# Substitutions in a minibinder against a restriction endonuclease

The target is a restriction endonuclease, or possibly one domain of it, from bacterial candidate phyla.

Target sequence: MVTVSLFEQLAKDILDYYFKGLQVKDNIRPVWSQGLEIDRYYPQLGVAVEFQGPQHYKMISSMQTPEKFQNQLKYDSVKRSLAVKNGIFFFPLSIFDFSEVSHQRTAEKIRAYGMDFARKNKDEMLYNKLSRMLIGRYFDPQIFRRLDGIKNRHP

Starting minibinder: MEELKRQVDELAKSLDPSNAGLYAALKVYYKTYHLVNAVEQALFFNRNDKKKAKKLKKKLKKAEKIHKKMKKVLYKIVKRYAKANQ

Co-folded model of the target and the binder:
């Protein structure tokens, strides 16, 4: 069983609102990642998402060995390289990508990558579905209040 | 980009192995990591404009060089930090 931060769960809730009906795989090690864990993967869109929350600084304070620390830094760089080599867009997202103002742009960017991926794979049904998808403003205001709380605790 | 390159160069000279130094280096490393991804996104959205795409490809190579240098700097700081805290 895999645990995720509060930021990651709230961000996933926002993405689920916009991309419902699409395949999604969380905390998965796809074949192309050579054993490295991806926070969220949309195989139909060719998009891999990494949620860059406050816990990225956790290893310094957790007394991990220098080797484990070096491996964590390697993970950050290697995941992007493996994704690019396999035609997968790697999308590192922070809390600033999920504000009330910015979350729609984030969804629009992901849609744009997914449309490009669908076109390259000649998946006309998916391409047309994505092109007609509305990135609306309606969303649960309690999620943005909770995200603002996290941002204020971890600037 | 030039501000971030300056920050990397300063850290490469100091190699401060204290807790504050390691934390500062980690912040700059992630800034360089996000710079690479931001330029890659810009290249994607401008890929059909040959002039902009050519400029962005050059910018991406520069961003990747800065990130690679900061990764090496961070490794040096981590090694010094580990030795100082044995």

Every structure and binding outcome here comes from computation, and none has been measured.

## Y33T

Problem: Is Y33T predicted to be deleterious to binding of the target?

Solution: Yes, deleterious. In the parent sequence, Y33 in the binder's second helix rests against the target's D76 and P92. The variant has no reliable modelled pose, so its contacts are unknown. Threonine is short and less suited to helices, and probably cannot span the same gap.

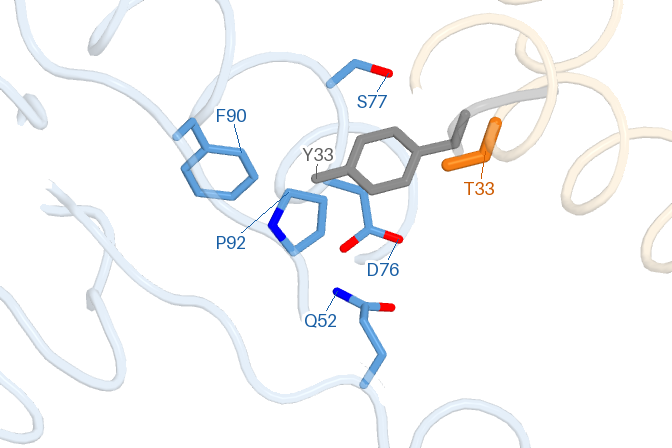
Y33T laid onto the parent's pose near target D76 and P92, with the old side chain gray, the new one orange and target residues blue. In every panel, a dashed line is a polar contact in that particular model; the description keeps to bonds found in a majority of the models.

## L26F+K27L+Y33F

Problem: Estimate whether L26F+K27L+Y33F improves, impairs, or maintains binding.

Solution: It likely impairs binding. All three sites lie in the second helix. The parent's L26 nestles against the target's Y57, I60 and F69, K27 grazes target Y57, and Y33 meets target D76 and P92. The variant cannot be placed with confidence, leaving it unclear whether the added bulk, the lost charge or the missing hydroxyl matters.

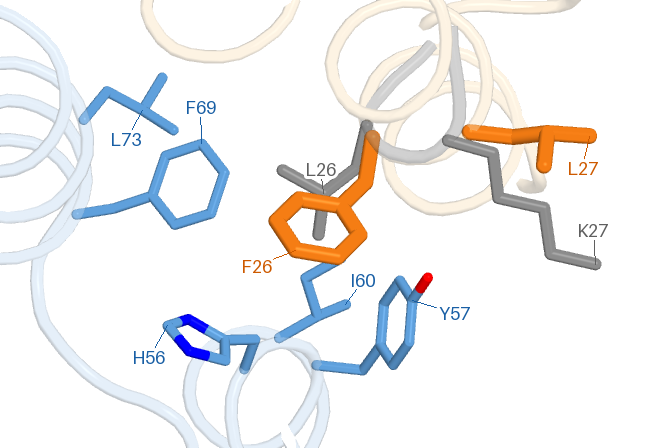
L26F and K27L laid onto the parent's pose, near target Y57, I60 and F69.

## E40D+R47A

Problem: Does E40D+R47A confer improved recognition of the target in the model?

Solution: No; predicted recognition is essentially unaffected, and the parent sequence stays. In the second helix, the shorter D40 keeps the salt bridge that E40 makes with target R80. In the following loop, R47A gives up a salt bridge to target D116 but also removes a positive charge near target R119. Those effects may cancel.

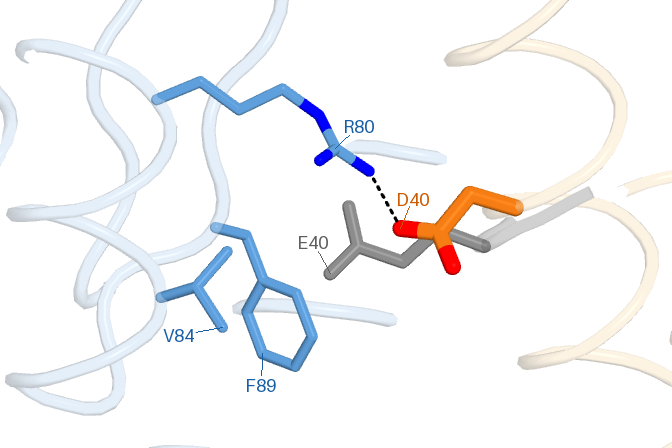
E40D beside target R80, V84 and F89.

## Y29L+E40M

Problem: Is Y29L+E40M expected to be deleterious to binding?

Solution: Yes, it is expected to weaken binding. In the parent's second helix, Y29 leans on target L73 and hydrogen-bonds to its backbone, while E40 pairs with target R80. Leucine cannot make that hydrogen bond, and methionine cannot form a salt bridge. Either loss could matter, but the variant yields no trustworthy pose.

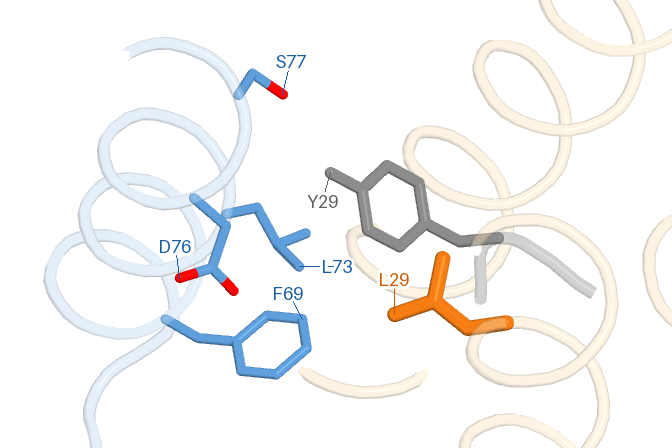
Y29L with target F69, L73, D76 and S77.

## Y29M+Q41L

Problem: Estimate whether Y29M+Q41L improves, impairs, or maintains binding.

Solution: It likely impairs binding. These second-helix substitutions remove the groups that hydrogen-bond to the target, from Y29 to the L73 backbone and from Q41 to K109. Again the pose is uncertain. Both variants lacking Y29 fare worse, which hints that the tyrosine is useful, though neither changes it alone.

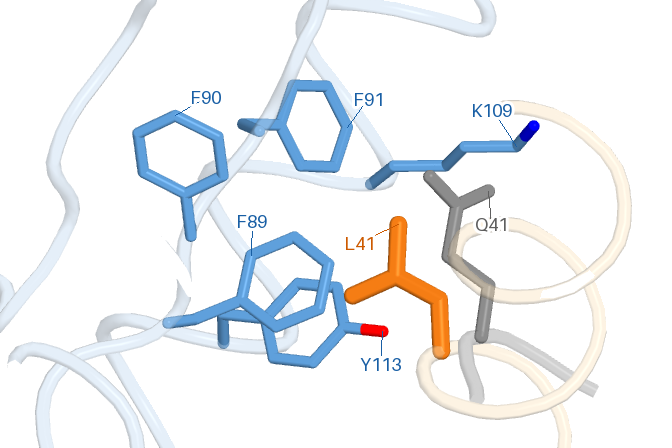
Q41L laid onto the parent's pose, near target F91, K109 and Y113.

## Y33M+E40W+A82W

Problem: Is Y33M+E40W+A82W predicted to improve recognition of the target?

Solution: No; predicted recognition is about the same, so the parent sequence is kept. In the second helix, M33 holds on to target P92 but lets go of D76, and W40 exchanges the salt bridge to target R80 for nonpolar contact with V84 and F89. In the third helix, W82 touches target T65 as well as the P66 that alanine reached.

The binder shifts, and its Y30 and Q41 lose hydrogen bonds. New packing may offset the lost polar contacts. Neither Y33 nor E40 appears indispensable in this combination.

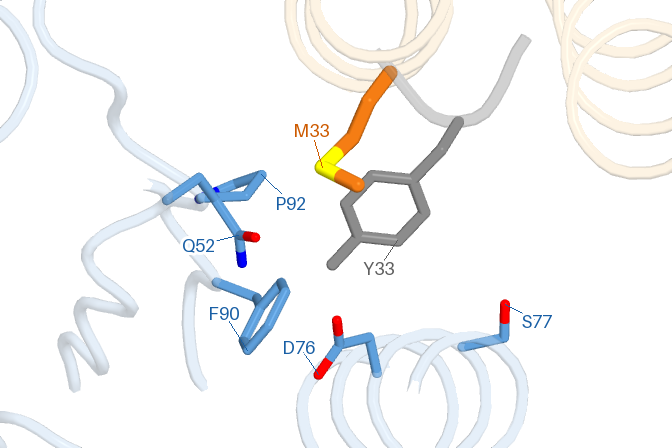
Y33M with target Q52, D76 and P92.

## K27M+Q41F+N85R

Problem: Is K27M+Q41F+N85R deleterious to predicted binding?

Solution: No; it is predicted to be highly advantageous, and the variant becomes the parent sequence. In the second helix, K27 only brushed target Y57, whereas M27 lies against target F96. F41 replaces glutamine's hydrogen bond to target K109 with packing against K109, A112 and Y113. Position 85, in the third helix, makes no lasting contact before or after.

The binder also repositions, with its Y23 now touching target H154 and hydrogen-bonding to the backbone of K151. Covering nonpolar surface with methionine and phenylalanine is a plausible source of the gain, but no substitution can be credited individually.

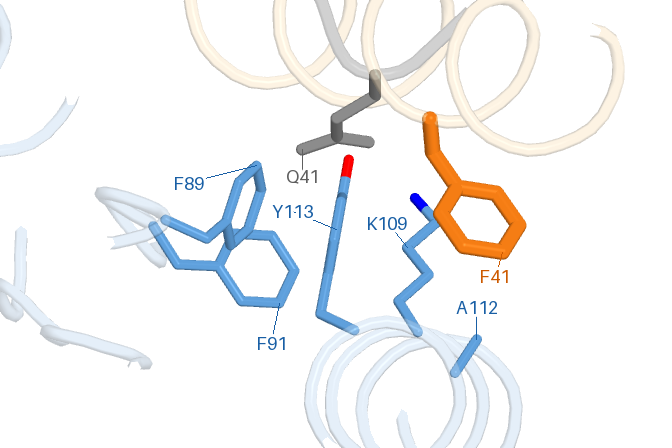
Q41F with target K109, A112 and Y113.

## Y75L+Y81F

Problem: Estimate whether Y75L+Y81F improves, impairs, or maintains binding.

Solution: It likely improves binding, and both third-helix substitutions are carried forward. Y75 lay against the target's P66 and Q70, while L75 meets F69, Q70 and L73. F81 keeps the contacts tyrosine had with target I60 and S61. Leucine may fit the hydrophobic patch around F69 and L73 better, although shedding the hydroxyl at 81 could also help.

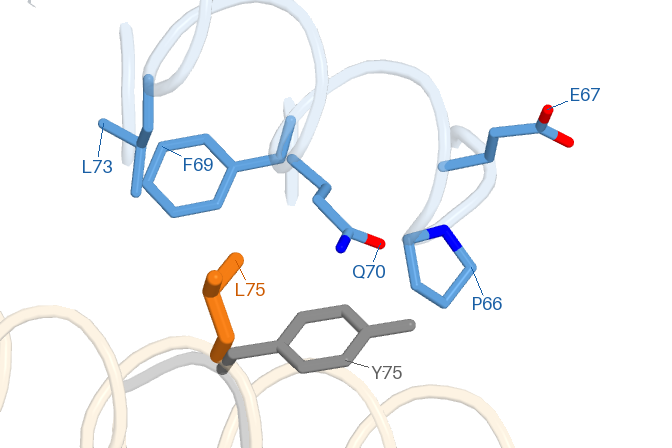
Y75L with target P66, F69, Q70 and L73.

## A20F+F41Y+E64N

Problem: Does A20F+F41Y+E64N confer improved recognition in the model?

Solution: No, predicted recognition worsens sharply. In the second helix, position 20 has no stable target contact as either residue. F41 touched the target's R105, K109, A112 and Y113, but Y41 retains only K109. In the third helix, N64 forfeits glutamate's salt bridge to target R80.

The pose moves, and binder Y23 loses its hydrogen bond to the target's K151 backbone. A hydroxyl may be hard to accommodate at 41, but the lost charge at 64 is also a suspect.

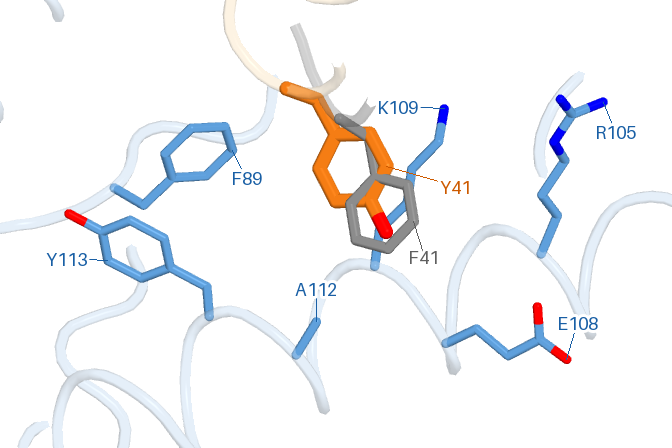
F41Y with target R105, K109, A112 and Y113.

## L22M+L75F+F81L

Problem: Is L22M+L75F+F81L predicted to be deleterious to binding?

Solution: Yes, strongly so. In the second helix, L22 sat against target Y57 and I60, while M22 merely skims S61. In the third, F75 abandons target F69 and L73 and sits by P66 and Q70, as tyrosine did. L81 no longer reaches target I60 or S61. Every replacement is hydrophobic, so the decline suggests that side-chain shape matters on this surface.

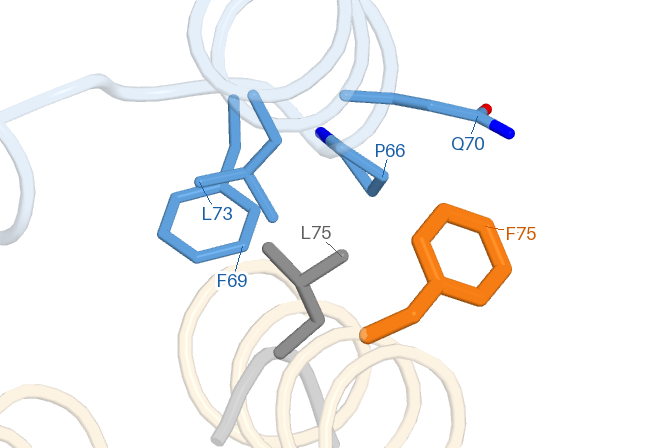
L75F with target P66, F69, Q70 and L73.

## A38D

Problem: Estimate whether A38D improves, impairs, or maintains binding.

Solution: It likely improves binding, and D38 joins the parent sequence. Alanine at this second-helix position hardly reaches target K109. Aspartate forms salt bridges with both R105 and K109 of the target. With only one substitution made, the gain belongs to A38D, most plausibly because it sets a negative charge beside these basic side chains.

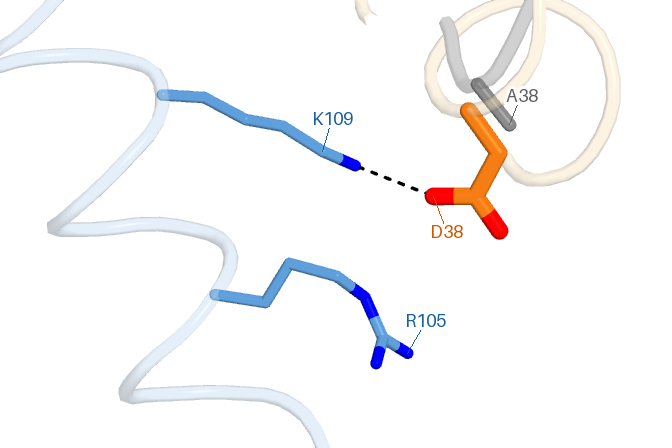
A38D with target R105 and K109.

## L26N+Y30N

Problem: Is L26N+Y30N expected to confer improved recognition of the target?

Solution: No, recognition is expected to be far worse. These sites are a turn apart in the second helix. L26 pressed against target H56 and Y57, which N26 only grazes. Y30 touched the target's Q52, G53, S94 and F96, and hydrogen-bonded to H56 and the G53 backbone.

N30 keeps S94 and F96 and finds the Q52 backbone, but loses tyrosine's hydrogen bonds. Small polar side chains probably leave this region underfilled.

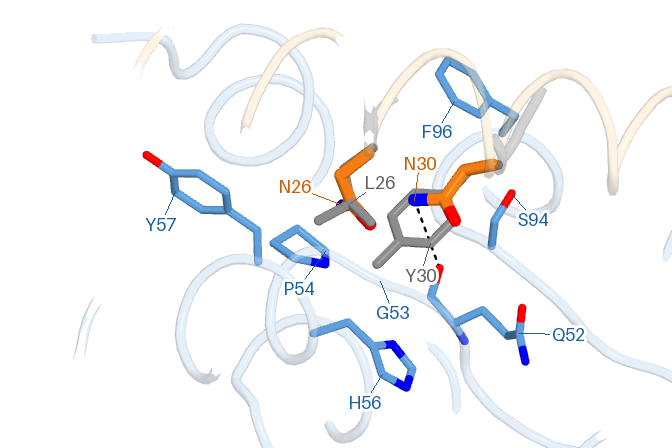
L26N and Y30N with target Q52, G53, H56, Y57, S94 and F96.

## Y23V

Problem: Is Y23V deleterious to binding, according to the prediction?

Solution: Yes, deleterious. Y23, early in the second helix, lies against the target's Y57, R153 and P155 and hydrogen-bonds to the backbone of I150 and K151. Valine keeps Y57 and P155 but loses the rest. This isolated change suggests that tyrosine's reach and hydroxyl help hold the target's C-terminal segment.

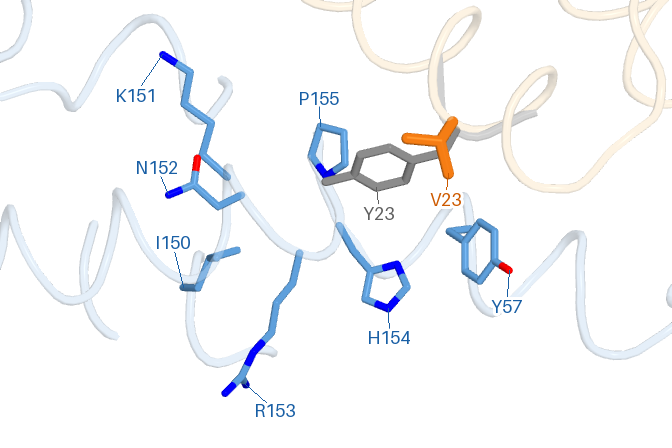
Y23V with target Y57, I150, K151, R153 and P155.

## Y23E+F41Y

Problem: Estimate whether Y23E+F41Y improves, impairs, or maintains binding.

Solution: It likely impairs binding severely. E23 keeps none of tyrosine's contacts and settles on no new partner. Toward the other end of the second helix, Y41 again touches target K109 while losing A112 and Y113. Both ends of the helix seem to loosen, though the share of each substitution is unknown.

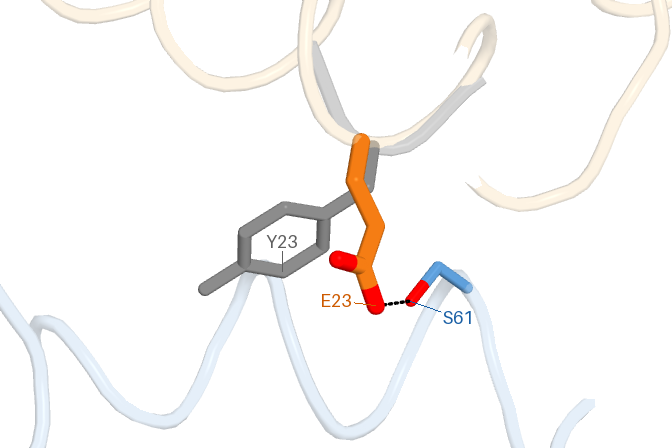
Y23E near target S61, with the parent binder laid onto the variant's pose.

## F41M

Problem: Does F41M confer improved recognition of the target in the model?

Solution: No, predicted recognition worsens greatly. Methionine at this second-helix site keeps target K109 but turns from A112 and Y113 toward F89 and F91. Nearby, binder N37 loses target F91, and binder E40 loses target F89.

This variant isolates position 41 and suggests that hydrophobicity alone is insufficient. Phenylalanine's flat, nonpolar ring seems to fit against A112 and Y113 in a way that neither methionine nor tyrosine reproduces.

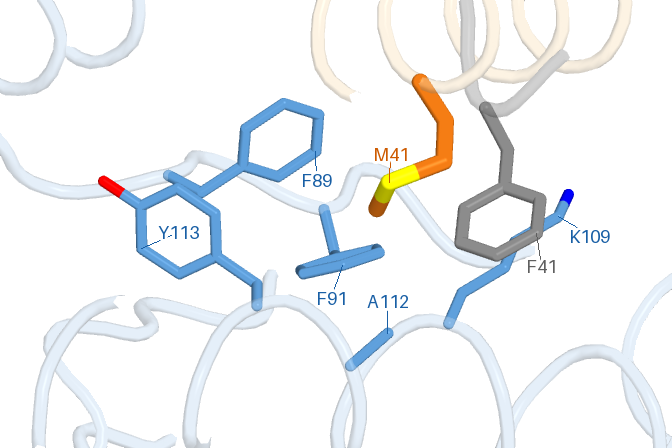
F41M with target F89, F91, K109, A112 and Y113.

## N19G+L26F+D38S

Problem: Is N19G+L26F+D38S predicted to be deleterious to binding?

Solution: Yes, and the parent sequence is retained. All three sites are in the second helix. Position 19 only skims target Y57 and P155 as either residue. F26 adds target I60 and F69 to leucine's H56 and Y57, but S38 loses the salt bridges to target R105 and K109, and binder Y30 loses its hydrogen bond to target H56.

Removing the acid fits the decline, given the result for A38D. Glycine may also destabilize the helix, and the larger ring may disturb its neighbors.

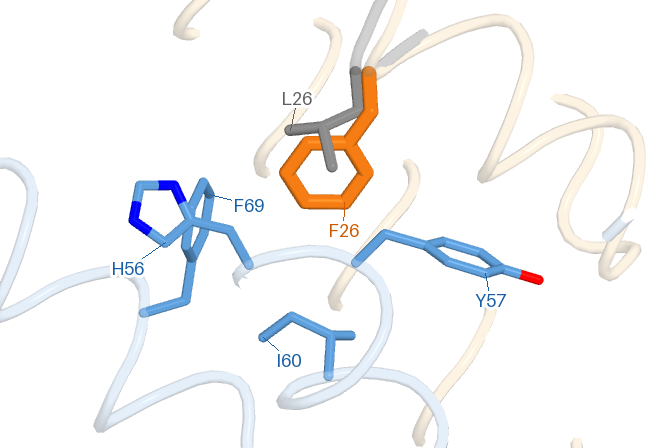
L26F with target H56, Y57, I60 and F69.

## The final design

The best design carries K27M+A38D+Q41F+Y75L+Y81F+N85R. It is predicted to bind far better than the starting sequence, and its interface is modelled with confidence.

Final sequence: MEELKRQVDELAKSLDPSNAGLYAALMVYYKTYHLVNDVEFALFFNRNDKKKAKKLKKKLKKAEKIHKKMKKVLLKIVKRFAKARQ

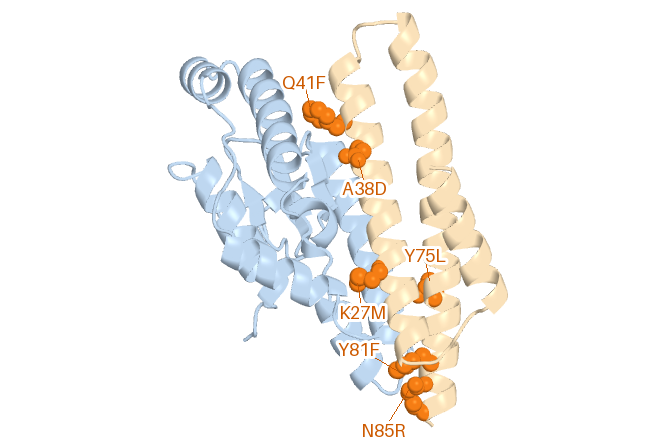
The final complex, with the target pale blue, the binder pale orange and the side chains that differ from the start as orange spheres.

## What this target wants from a binder

The predictions favor a long second helix with well-fitted aromatic side chains and an acid facing the target's R105 and K109. Single substitutions give the clearest support: phenylalanine at binder position 41 against target K109, A112 and Y113, aspartate at 38, and tyrosine at 23 reaching the backbone of target I150 and K151.

Evidence from combined substitutions is less direct. It favors leucines at 22 and 26 by target Y57, methionine at 27 against target F96, and tyrosines at 29 and 30, the latter offering both a ring and hydrogen bonds near target G53 and H56. In the third helix, it favors leucine at 75 by target F69 and L73, and phenylalanine at 81 by target I60. Positions 40 and 47 appear more tolerant.

The predictions argue against shrinking Y23, Y30 or Y33 to small side chains, replacing F41 with methionine or tyrosine, and removing the charge at 38. They also discourage treating hydrophobic residues as interchangeable, since this target seems to reward a particular shape at each site.